Interviewer: The target is L-rhamnose mutarotase from Staphylococcaceae.

Its sequence is: MNKIANVMYVKKGCYEEYKKRHDLIWPEMKEMLKNHGVSNYHIYLNEKNGELFTVLDIENQSLYSEIANHKICQEWWDYMADIMYVNSDNSPKYQLLKEVFFLE

The starting minibinder is: MSDEEILAAAREYSRELERALREARSPEELQEAAAAIRRRHRRRIPTEESNERFNRALRENGLLPNFLEPPF

Backbone model:
Amino acid sequence: MNKIANVMYVKKGCYEEYKKRHDLIWPEMKEMLKNHGVSNYHIYLNEKNGELFTVLDIENQSLYSEIANHKICQEWWDYMADIMYVNSDNSPKYQLLKEVFFLE
Amino acid sequence: MSDEEILAAAREYSRELERALREARSPEELQEAAAAIRRRHRRRIPTEESNERFNRALRENGLLPNFLEPPF
Repeated sequence: MNKIANVMYVKKGCYEEYKKRHDLIWPEMKEMLKNHGVSNYHIYLNEKNGELFTVLDIENQSLYSEIANHKICQEWWDYMADIMYVNSDNSPKYQLLKEVFFLE
Repeated sequence: MSDEEILAAAREYSRELERALREARSPEELQEAAAAIRRRHRRRIPTEESNERFNRALRENGLLPNFLEPPF
């Protein structure tokens, strides 16, 4: 099991809507993530600037890499795109973060 | 789509991503290039059934790229 972290960006004025959409996450999206080895997925918002810090466990990179091509993931991106900063396929703009400390 | 067409699409997708990985000058450039590639291939594979077969073809033939994809 590997831990990864990213930062993504929600548009100003959309913080409450971002939380609402995730509180109502589609059952199919949740099941797809579980089936692709994702667990312990946390998203933290810095309300000063719209940064969304993600931390999650992945079973392995191969399973994780399939998610981006899964139809339900692409539909989730389409659904979220109006309130986030996105790439040309509506995937979130993101930066992979480096782990600099772990305490067991 | 036939199994042969699914596999051909998967191989083309993988080749495009490998080229992007070699040519990108930054993580941001790779990210946008990968997004453009996914967008084009998404149009070729419109159904849930064909999408599942496409993903299986990528996995079973070792065609998945060696870099992390966008979060969700």

All structures and binding changes here are computed predictions, not laboratory measurements.

Say we engineer Arg42 to Tyr and Thr47 to Glu into the binder. Gain, loss, or no real change in binding?

Designer: A large predicted loss. Binder Arg42 forms a salt bridge with target Asp78 and rests against target Gln74. Tyrosine has no charge to offer and only grazes the glutamine. Position 47 gives up just a faint contact with target Lys71, so the missing bridge is the likelier cause, though the changes come together.

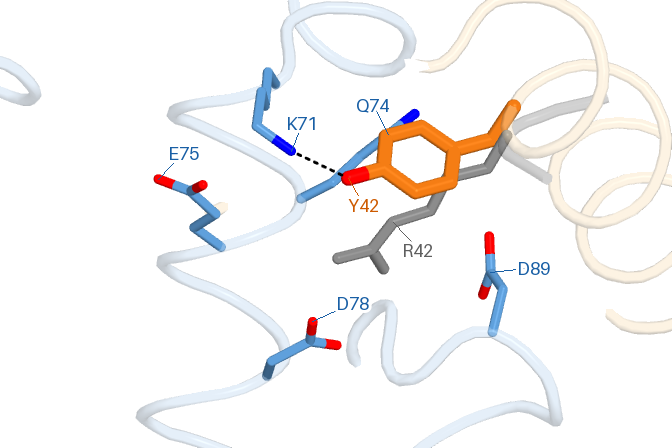
Arg42 to Tyr near target Gln74 and Asp78, with the old side chain gray, the new one orange and target residues blue. The close-ups each come from a single predicted structure, whose polar contacts are dashed; the text goes by what most predictions agree on, which may be fewer bonds.

Interviewer: Label the mutant with Arg42 to Asn and Leu68 to Gln as gain, loss, or neutral.

Designer: A predicted loss against the start. Binder Asn42 hydrogen-bonds to target Gln74, but the salt bridge is gone. Binder Leu68 lies against target Gln61, Tyr64 and Leu96, and of those the more polar glutamine keeps only Leu96. Either change could be responsible.

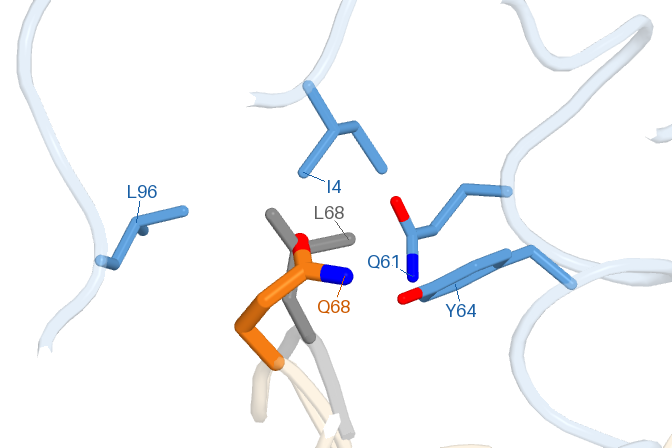
Leu68 to Gln among target Ile4, Gln61, Tyr64 and Leu96.

Interviewer: If we introduce Tyr13 to Phe, Asn55 to His and Phe72 to Glu, should we expect the binder to improve?

Designer: No, expect a steep decline, with no reliable placement on the target. In the starting binder, Tyr13 and Asn55 hydrogen-bond to target Asn69, while Phe72 sits in a hydrophobic target pocket that includes Met29, Leu33 and Tyr41. Burying a charge there would probably be costly, but this mutant cannot apportion the blame.

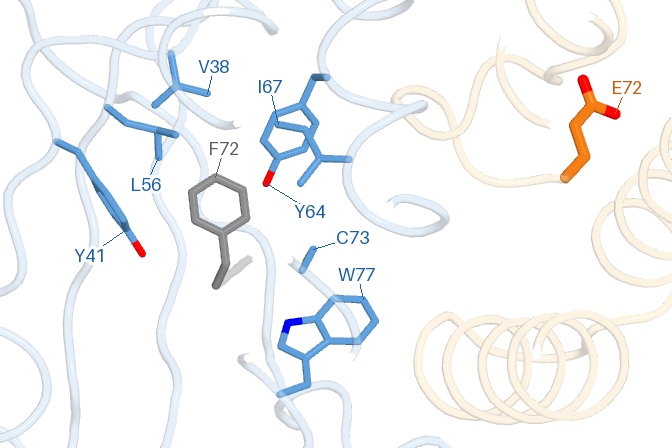
Phe72 to Glu, laid onto the earlier pose, near target Val38, Tyr41, Leu56 and Tyr64.

Interviewer: Would the binder bind better or worse after Glu32 to His, Asn66 to His and Glu69 to Arg?

Designer: Much worse, the prediction suggests. Beforehand, binder Glu32 hydrogen-bonds to target Ser88, binder Asn66 brushes target Gln61, and binder Glu69 leans on target Ala68. Removing two acids and adding an arginine may upset the charge balance, but the mutant's position is too uncertain to tell.

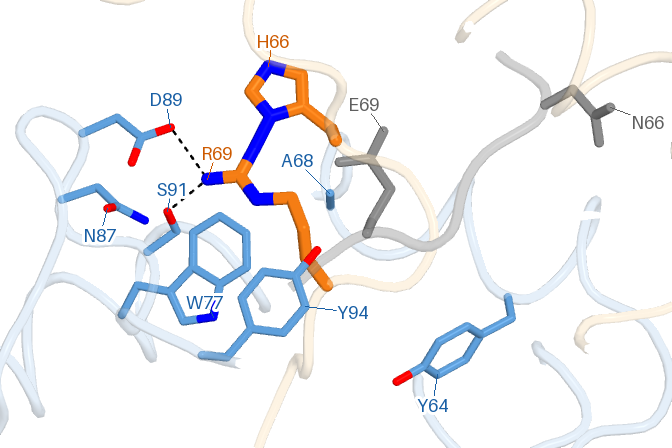
Glu69 to Arg and Asn66 to His, with target Tyr64, Ala68, Trp77 and Tyr94.

Interviewer: Say we make Tyr13 to Phe alone. Gain, loss, or no real change?

Designer: A predicted gain, and this becomes the current lead. In the binder's first helix, the ring still lies against target Asn69, although the hydrogen bond goes with the hydroxyl. Perhaps that bond does not repay the cost of taking a polar group out of water.

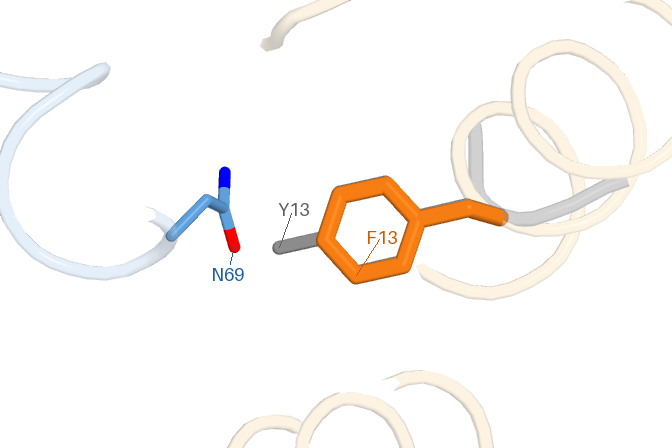
Tyr13 to Phe beside target Asn69.

Interviewer: How would you label Leu64 to Asn, Leu68 to Asp and Pro70 to Asp: gain, loss, or neutral?

Designer: A heavy predicted loss, with no trustworthy bound arrangement. In the current lead's tail, Leu64 covers target Ser65 and Glu66, Leu68 meets target Gln61, Tyr64 and Leu96, and Pro70 meets target Asn6, Met8 and Tyr94. Polar replacements probably suit the greasy parts of this surface poorly, and losing proline may loosen the tail.

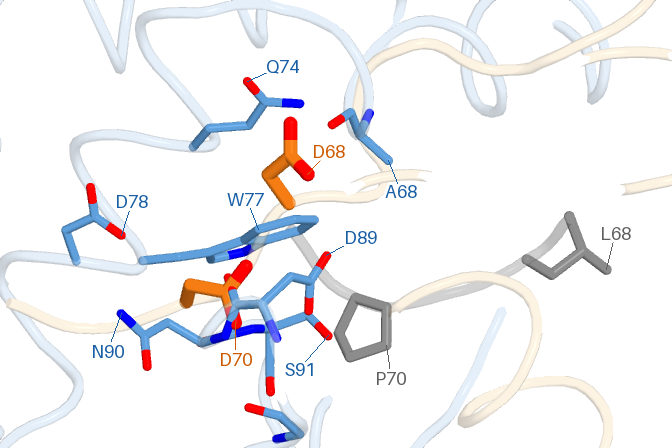
Pro70 to Asp and Leu68 to Asp, laid onto the earlier pose, with target Trp77, Asp78 and Asp89.

Interviewer: Should we expect improvement from Phe13 to Asn with Arg39 to Val?

Designer: No, expect a decline. Binder Asn13 makes no lasting contact, whereas the ring reaches target Asn69. Position 39 only skims target Asp89 before and after. Elsewhere, binder Arg42 loses its bridge to target Asp78, so the damage may be partly indirect.

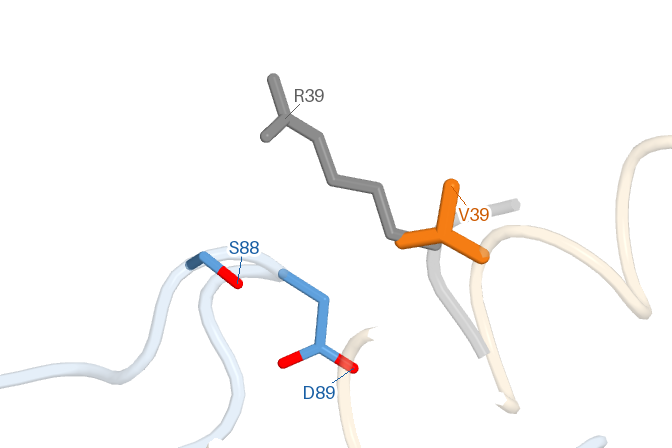
Arg39 to Val near target Ser88 and Asp89.

Interviewer: Is binding better or worse after Ala35 to His, Leu58 to Gln and Leu68 to Tyr?

Designer: Far worse in the prediction, which finds no convincing fit. Binder Ala35 tucks against target Asn87 and Asp89, and binder Leu68 occupies the patch by target Tyr64 and Leu96. Larger rings may crowd both sites. Binder Leu58 hardly reaches target Asn69, but its change could matter too.

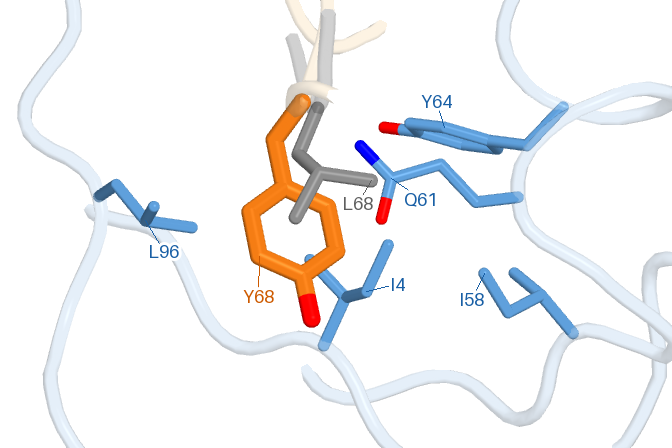
Leu68 to Tyr among target Ile4, Gln61, Tyr64 and Leu96.

Interviewer: Say we engineer in Glu48 to Leu and Asn51 to Ser. Gain, loss, or no real change?

Designer: A computed gain, so both join Phe13 in the current lead. On the binder's third helix, Glu48 scarcely meets target Lys71, while leucine rests on both target Lys71 and Ile72. Binder Ser51 drops asparagine's bond to the backbone of target Asn69, keeps the one to the Lys71 backbone, and fits against target His70. Binder Glu52 also gains a hydrogen bond to that histidine. Together, the changes may seat the helix more snugly.

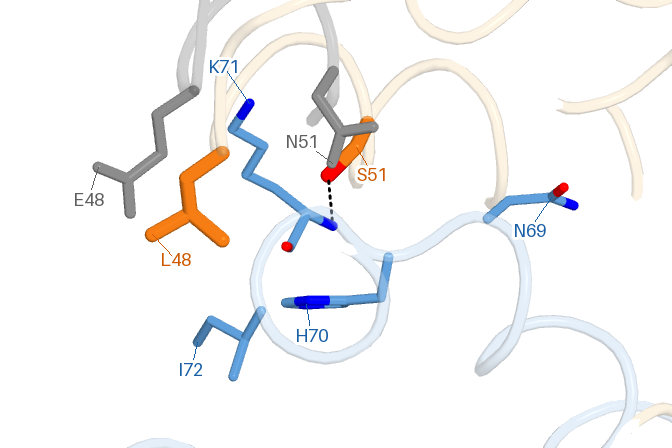
Asn51 to Ser and Glu48 to Leu along target Asn69, His70, Lys71 and Ile72.

Interviewer: Label Arg38 to Tyr with Pro70 to Ala as gain, loss, or neutral.

Designer: A large predicted loss, leaving the binder's placement unresolved. Binder Arg38 makes a salt bridge to target Asp89 and a hydrogen bond to target Ser91. In this lead, Pro70 nestles against target Ala68, Trp77, Ser91 and Tyr94. Tyrosine lacks the charge and alanine lacks the rigid ring, so either could hurt.

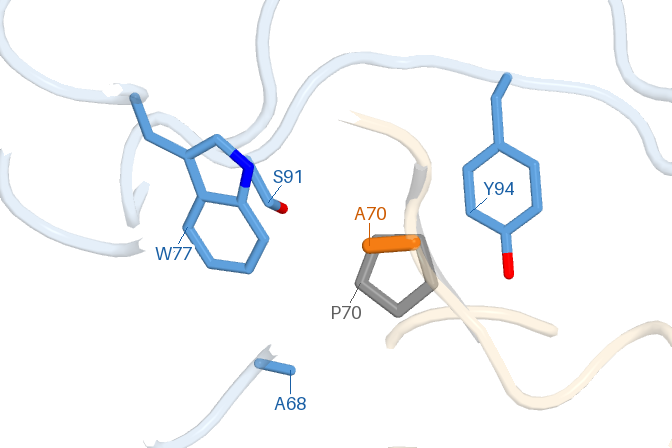
Pro70 to Ala near target Ala68, Trp77, Ser91 and Tyr94.

Interviewer: If we introduce Ser50 to Glu, Pro65 to Val and Asn66 to Glu, should the binder improve?

Designer: Yes, improvement is expected, and all three enter the current lead. Where binder Asn66 only brushes target Gln61, the longer glutamate lies along target Gln61, Ser62 and Ser65, hydrogen-bonding to Ser62. Binder Val65 picks up a faint contact with target Ser65, and position 50 has no stable contact either way. Glutamate's reach is a plausible explanation, though removing proline may also help the loop adjust.

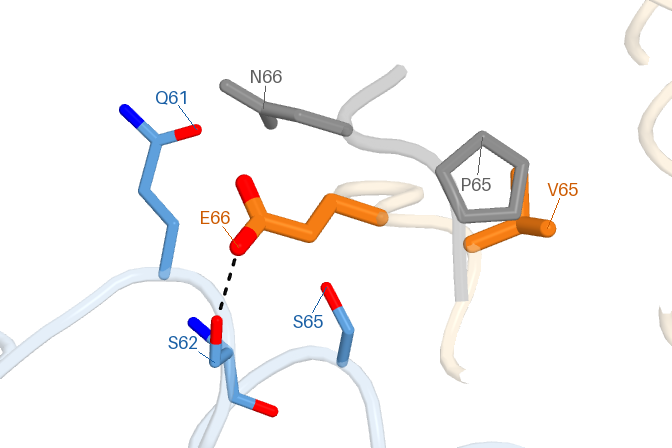
Asn66 to Glu and Pro65 to Val beside target Gln61, Ser62 and Ser65.

Interviewer: Would it bind better or worse after Asn55 to Asp?

Designer: Worse, as modelled. Binder Asn55 hydrogen-bonds to target Asn69 and to the backbone of target Glu66. Aspartate keeps the first bond but loses the second, and puts a negative charge beside that glutamate. Since the shape hardly changes, repulsion and the missing hydrogen-bond donor are the likely causes.

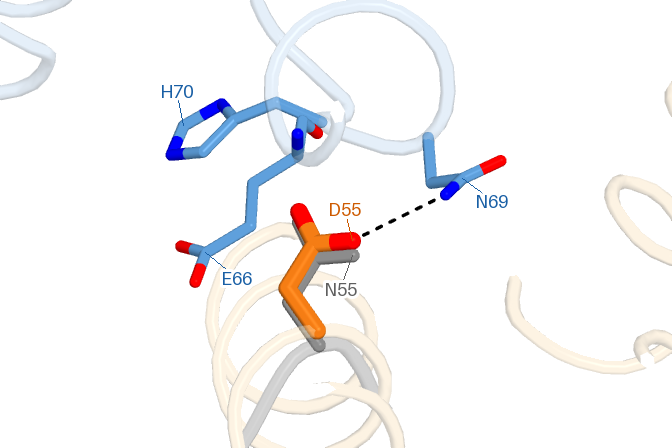
Asn55 to Asp near target Glu66, Asn69 and His70.

Interviewer: Say we put in Ser51 to Ala. Gain, loss, or no real change?

Designer: A predicted loss. Without its hydroxyl, binder position 51 no longer bonds to the backbone of target Lys71 and only grazes the surface. Binder Glu52 also lets go of target His70. That suggests the serine helps position its neighbor as well.

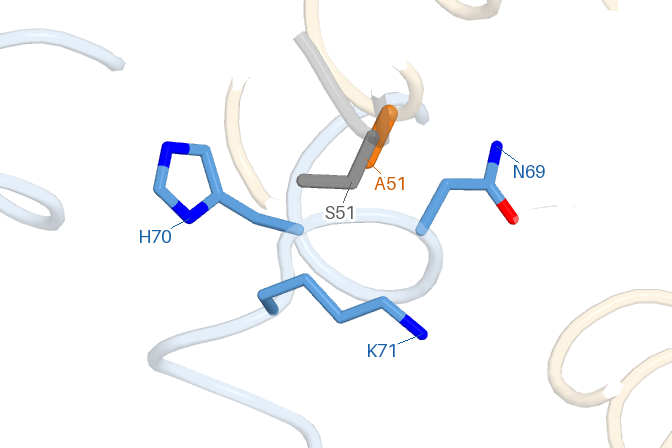
Ser51 to Ala beside target Asn69, His70 and Lys71.

Interviewer: Which label fits Asn55 to His alone: gain, loss, or neutral?

Designer: Loss, and a large one by prediction. Histidine hydrogen-bonds to target Glu66 and His70, replacing asparagine's bonds to target Asn69 and the Glu66 backbone. Meanwhile, binder Ser51 loses its hold on target His70 and the Lys71 backbone. The bulkier ring seems to make its contacts at the serine's expense.

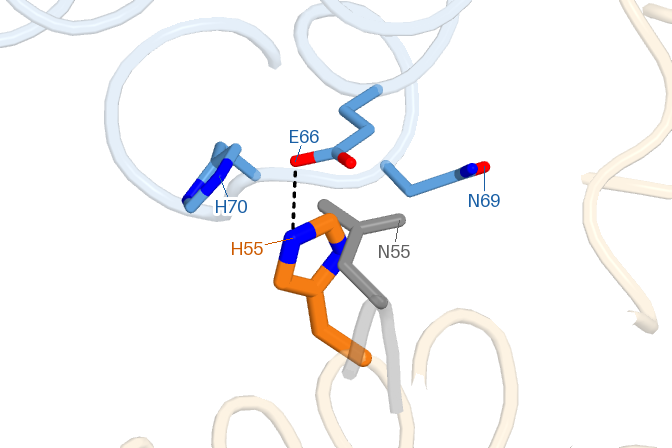
Asn55 to His near target Glu66, Asn69 and His70.

Interviewer: Should we expect improvement from Phe13 to Gln, Gln31 to Tyr and Glu66 to Tyr in the binder?

Designer: No, expect a sharp decline. Binder position 13 leaves target Asn69. Position 31 trades hydrogen bonds to target Asn87 and the Tyr94 backbone for contact with target Leu96, and binder position 66 loses its bonds to target Ser62. With separate sites disturbed at once, no single change can be blamed.

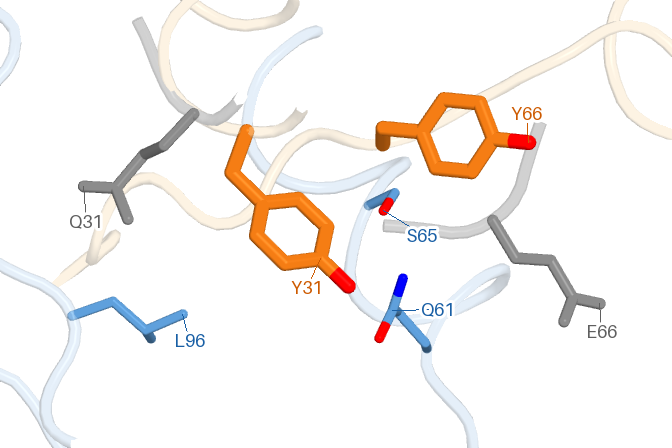
Gln31 to Tyr and Glu66 to Tyr, with the old binder laid onto the new pose, near target Gln61, Ser65 and Leu96.

Interviewer: Would binding be better or worse after Arg59 to Gln?

Designer: Neither, it is predicted to be similar, so the current lead keeps arginine. The salt bridge to target Glu66 gives way to hydrogen bonds with that residue and target Ser62. However, the binder's own Glu66 loses its bonds to that serine, so the gains and losses may cancel.

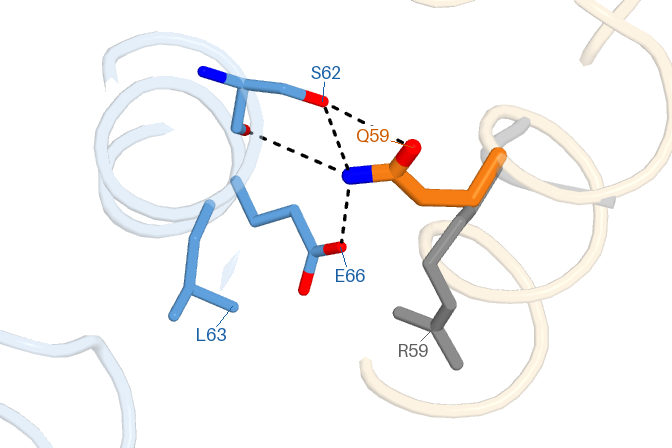
Arg59 to Gln near target Ser62, Leu63 and Glu66.

Interviewer: Say we combine Asn55 to His with Phe72 to Ile. Gain, loss, or no real change?

Designer: A large computed loss. Binder His55 again engages target Glu66 and His70. Binder Ile72 touches the same pocket walls as phenylalanine, though its backbone bonding moves from target Tyr41 to target Tyr18 and His22. The histidine alone already does badly, so this says little about isoleucine.

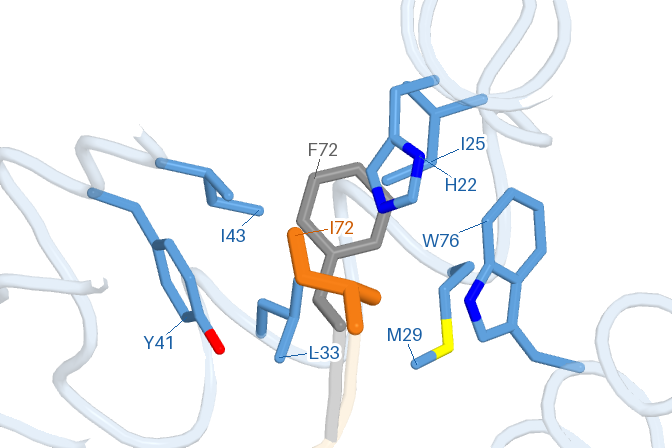
Phe72 to Ile among target His22, Ile25, Met29, Leu33, Tyr41 and Trp76.

Interviewer: Label the binder's Glu66 to Asp mutant as gain, loss, or neutral.

Designer: A predicted loss. Aspartate still touches target Gln61 and forms a hydrogen bond to target Ser65, but no longer reaches target Ser62. The charge is unchanged, which points to side-chain length.

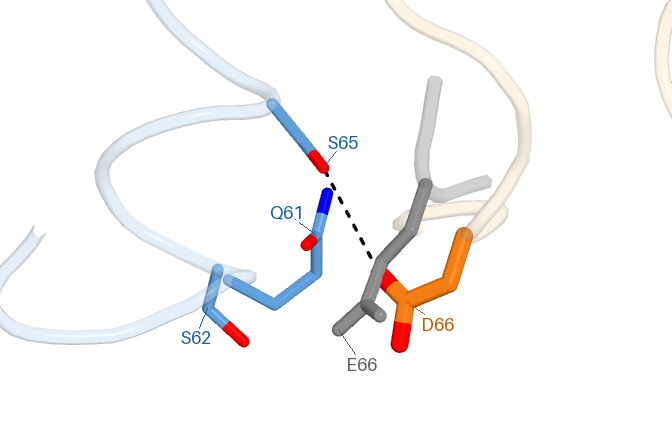
Binder Glu66 to Asp beside target Gln61, Ser62 and Ser65.

Interviewer: Which design comes out best overall?

Designer: The one carrying Tyr13 to Phe, Glu48 to Leu, Ser50 to Glu, Asn51 to Ser, Pro65 to Val and Asn66 to Glu. Its predicted binding is far better than the start's, and its interface is modelled with confidence.

Its sequence is: MSDEEILAAAREFSRELERALREARSPEELQEAAAAIRRRHRRRIPTLEESERFNRALRENGLLVEFLEPPF

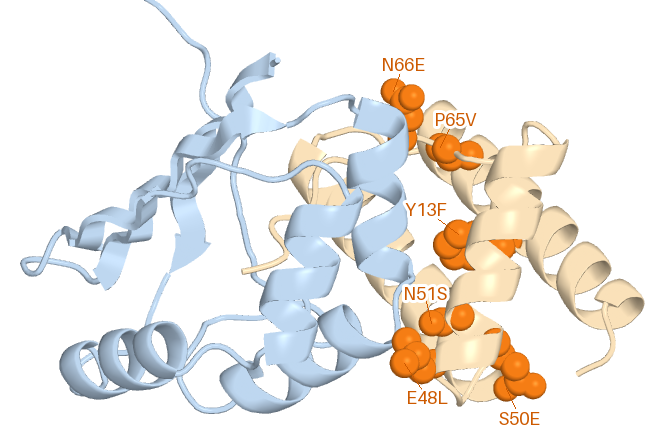
The whole final complex, with the target pale blue, the binder pale orange and side chains that differ from the start as orange spheres.

Interviewer: What does this target want from a binder?

Designer: The clearest preferences come from single changes. Along the target's stretch from Glu66 to Lys71, the predictions favor phenylalanine over tyrosine at binder position 13, a small hydrogen-bonding serine at 51, and a compact, neutral asparagine at 55. Binder position 66 does better with glutamate, long enough to reach target Ser62, while 59 accepts arginine or glutamine.

The rest is less certain, because it comes from contacts and combined changes. The predictions favor binder Arg38 and Arg42 facing target Asp89 and Asp78, Gln31 bonding to target Asn87 and Tyr94, a small residue at 35, and leucine at 48 against target Lys71 and Ile72. In the binder's tail, they favor nonpolar Leu64, Leu68 and Pro70, with Phe72 in the hydrophobic pocket.

They weigh against acid or extra bulk at 55, removing the hydroxyl at 51, shortening 66 and, more tentatively, replacing the arginines at 38 and 42 or making the tail's nonpolar residues polar.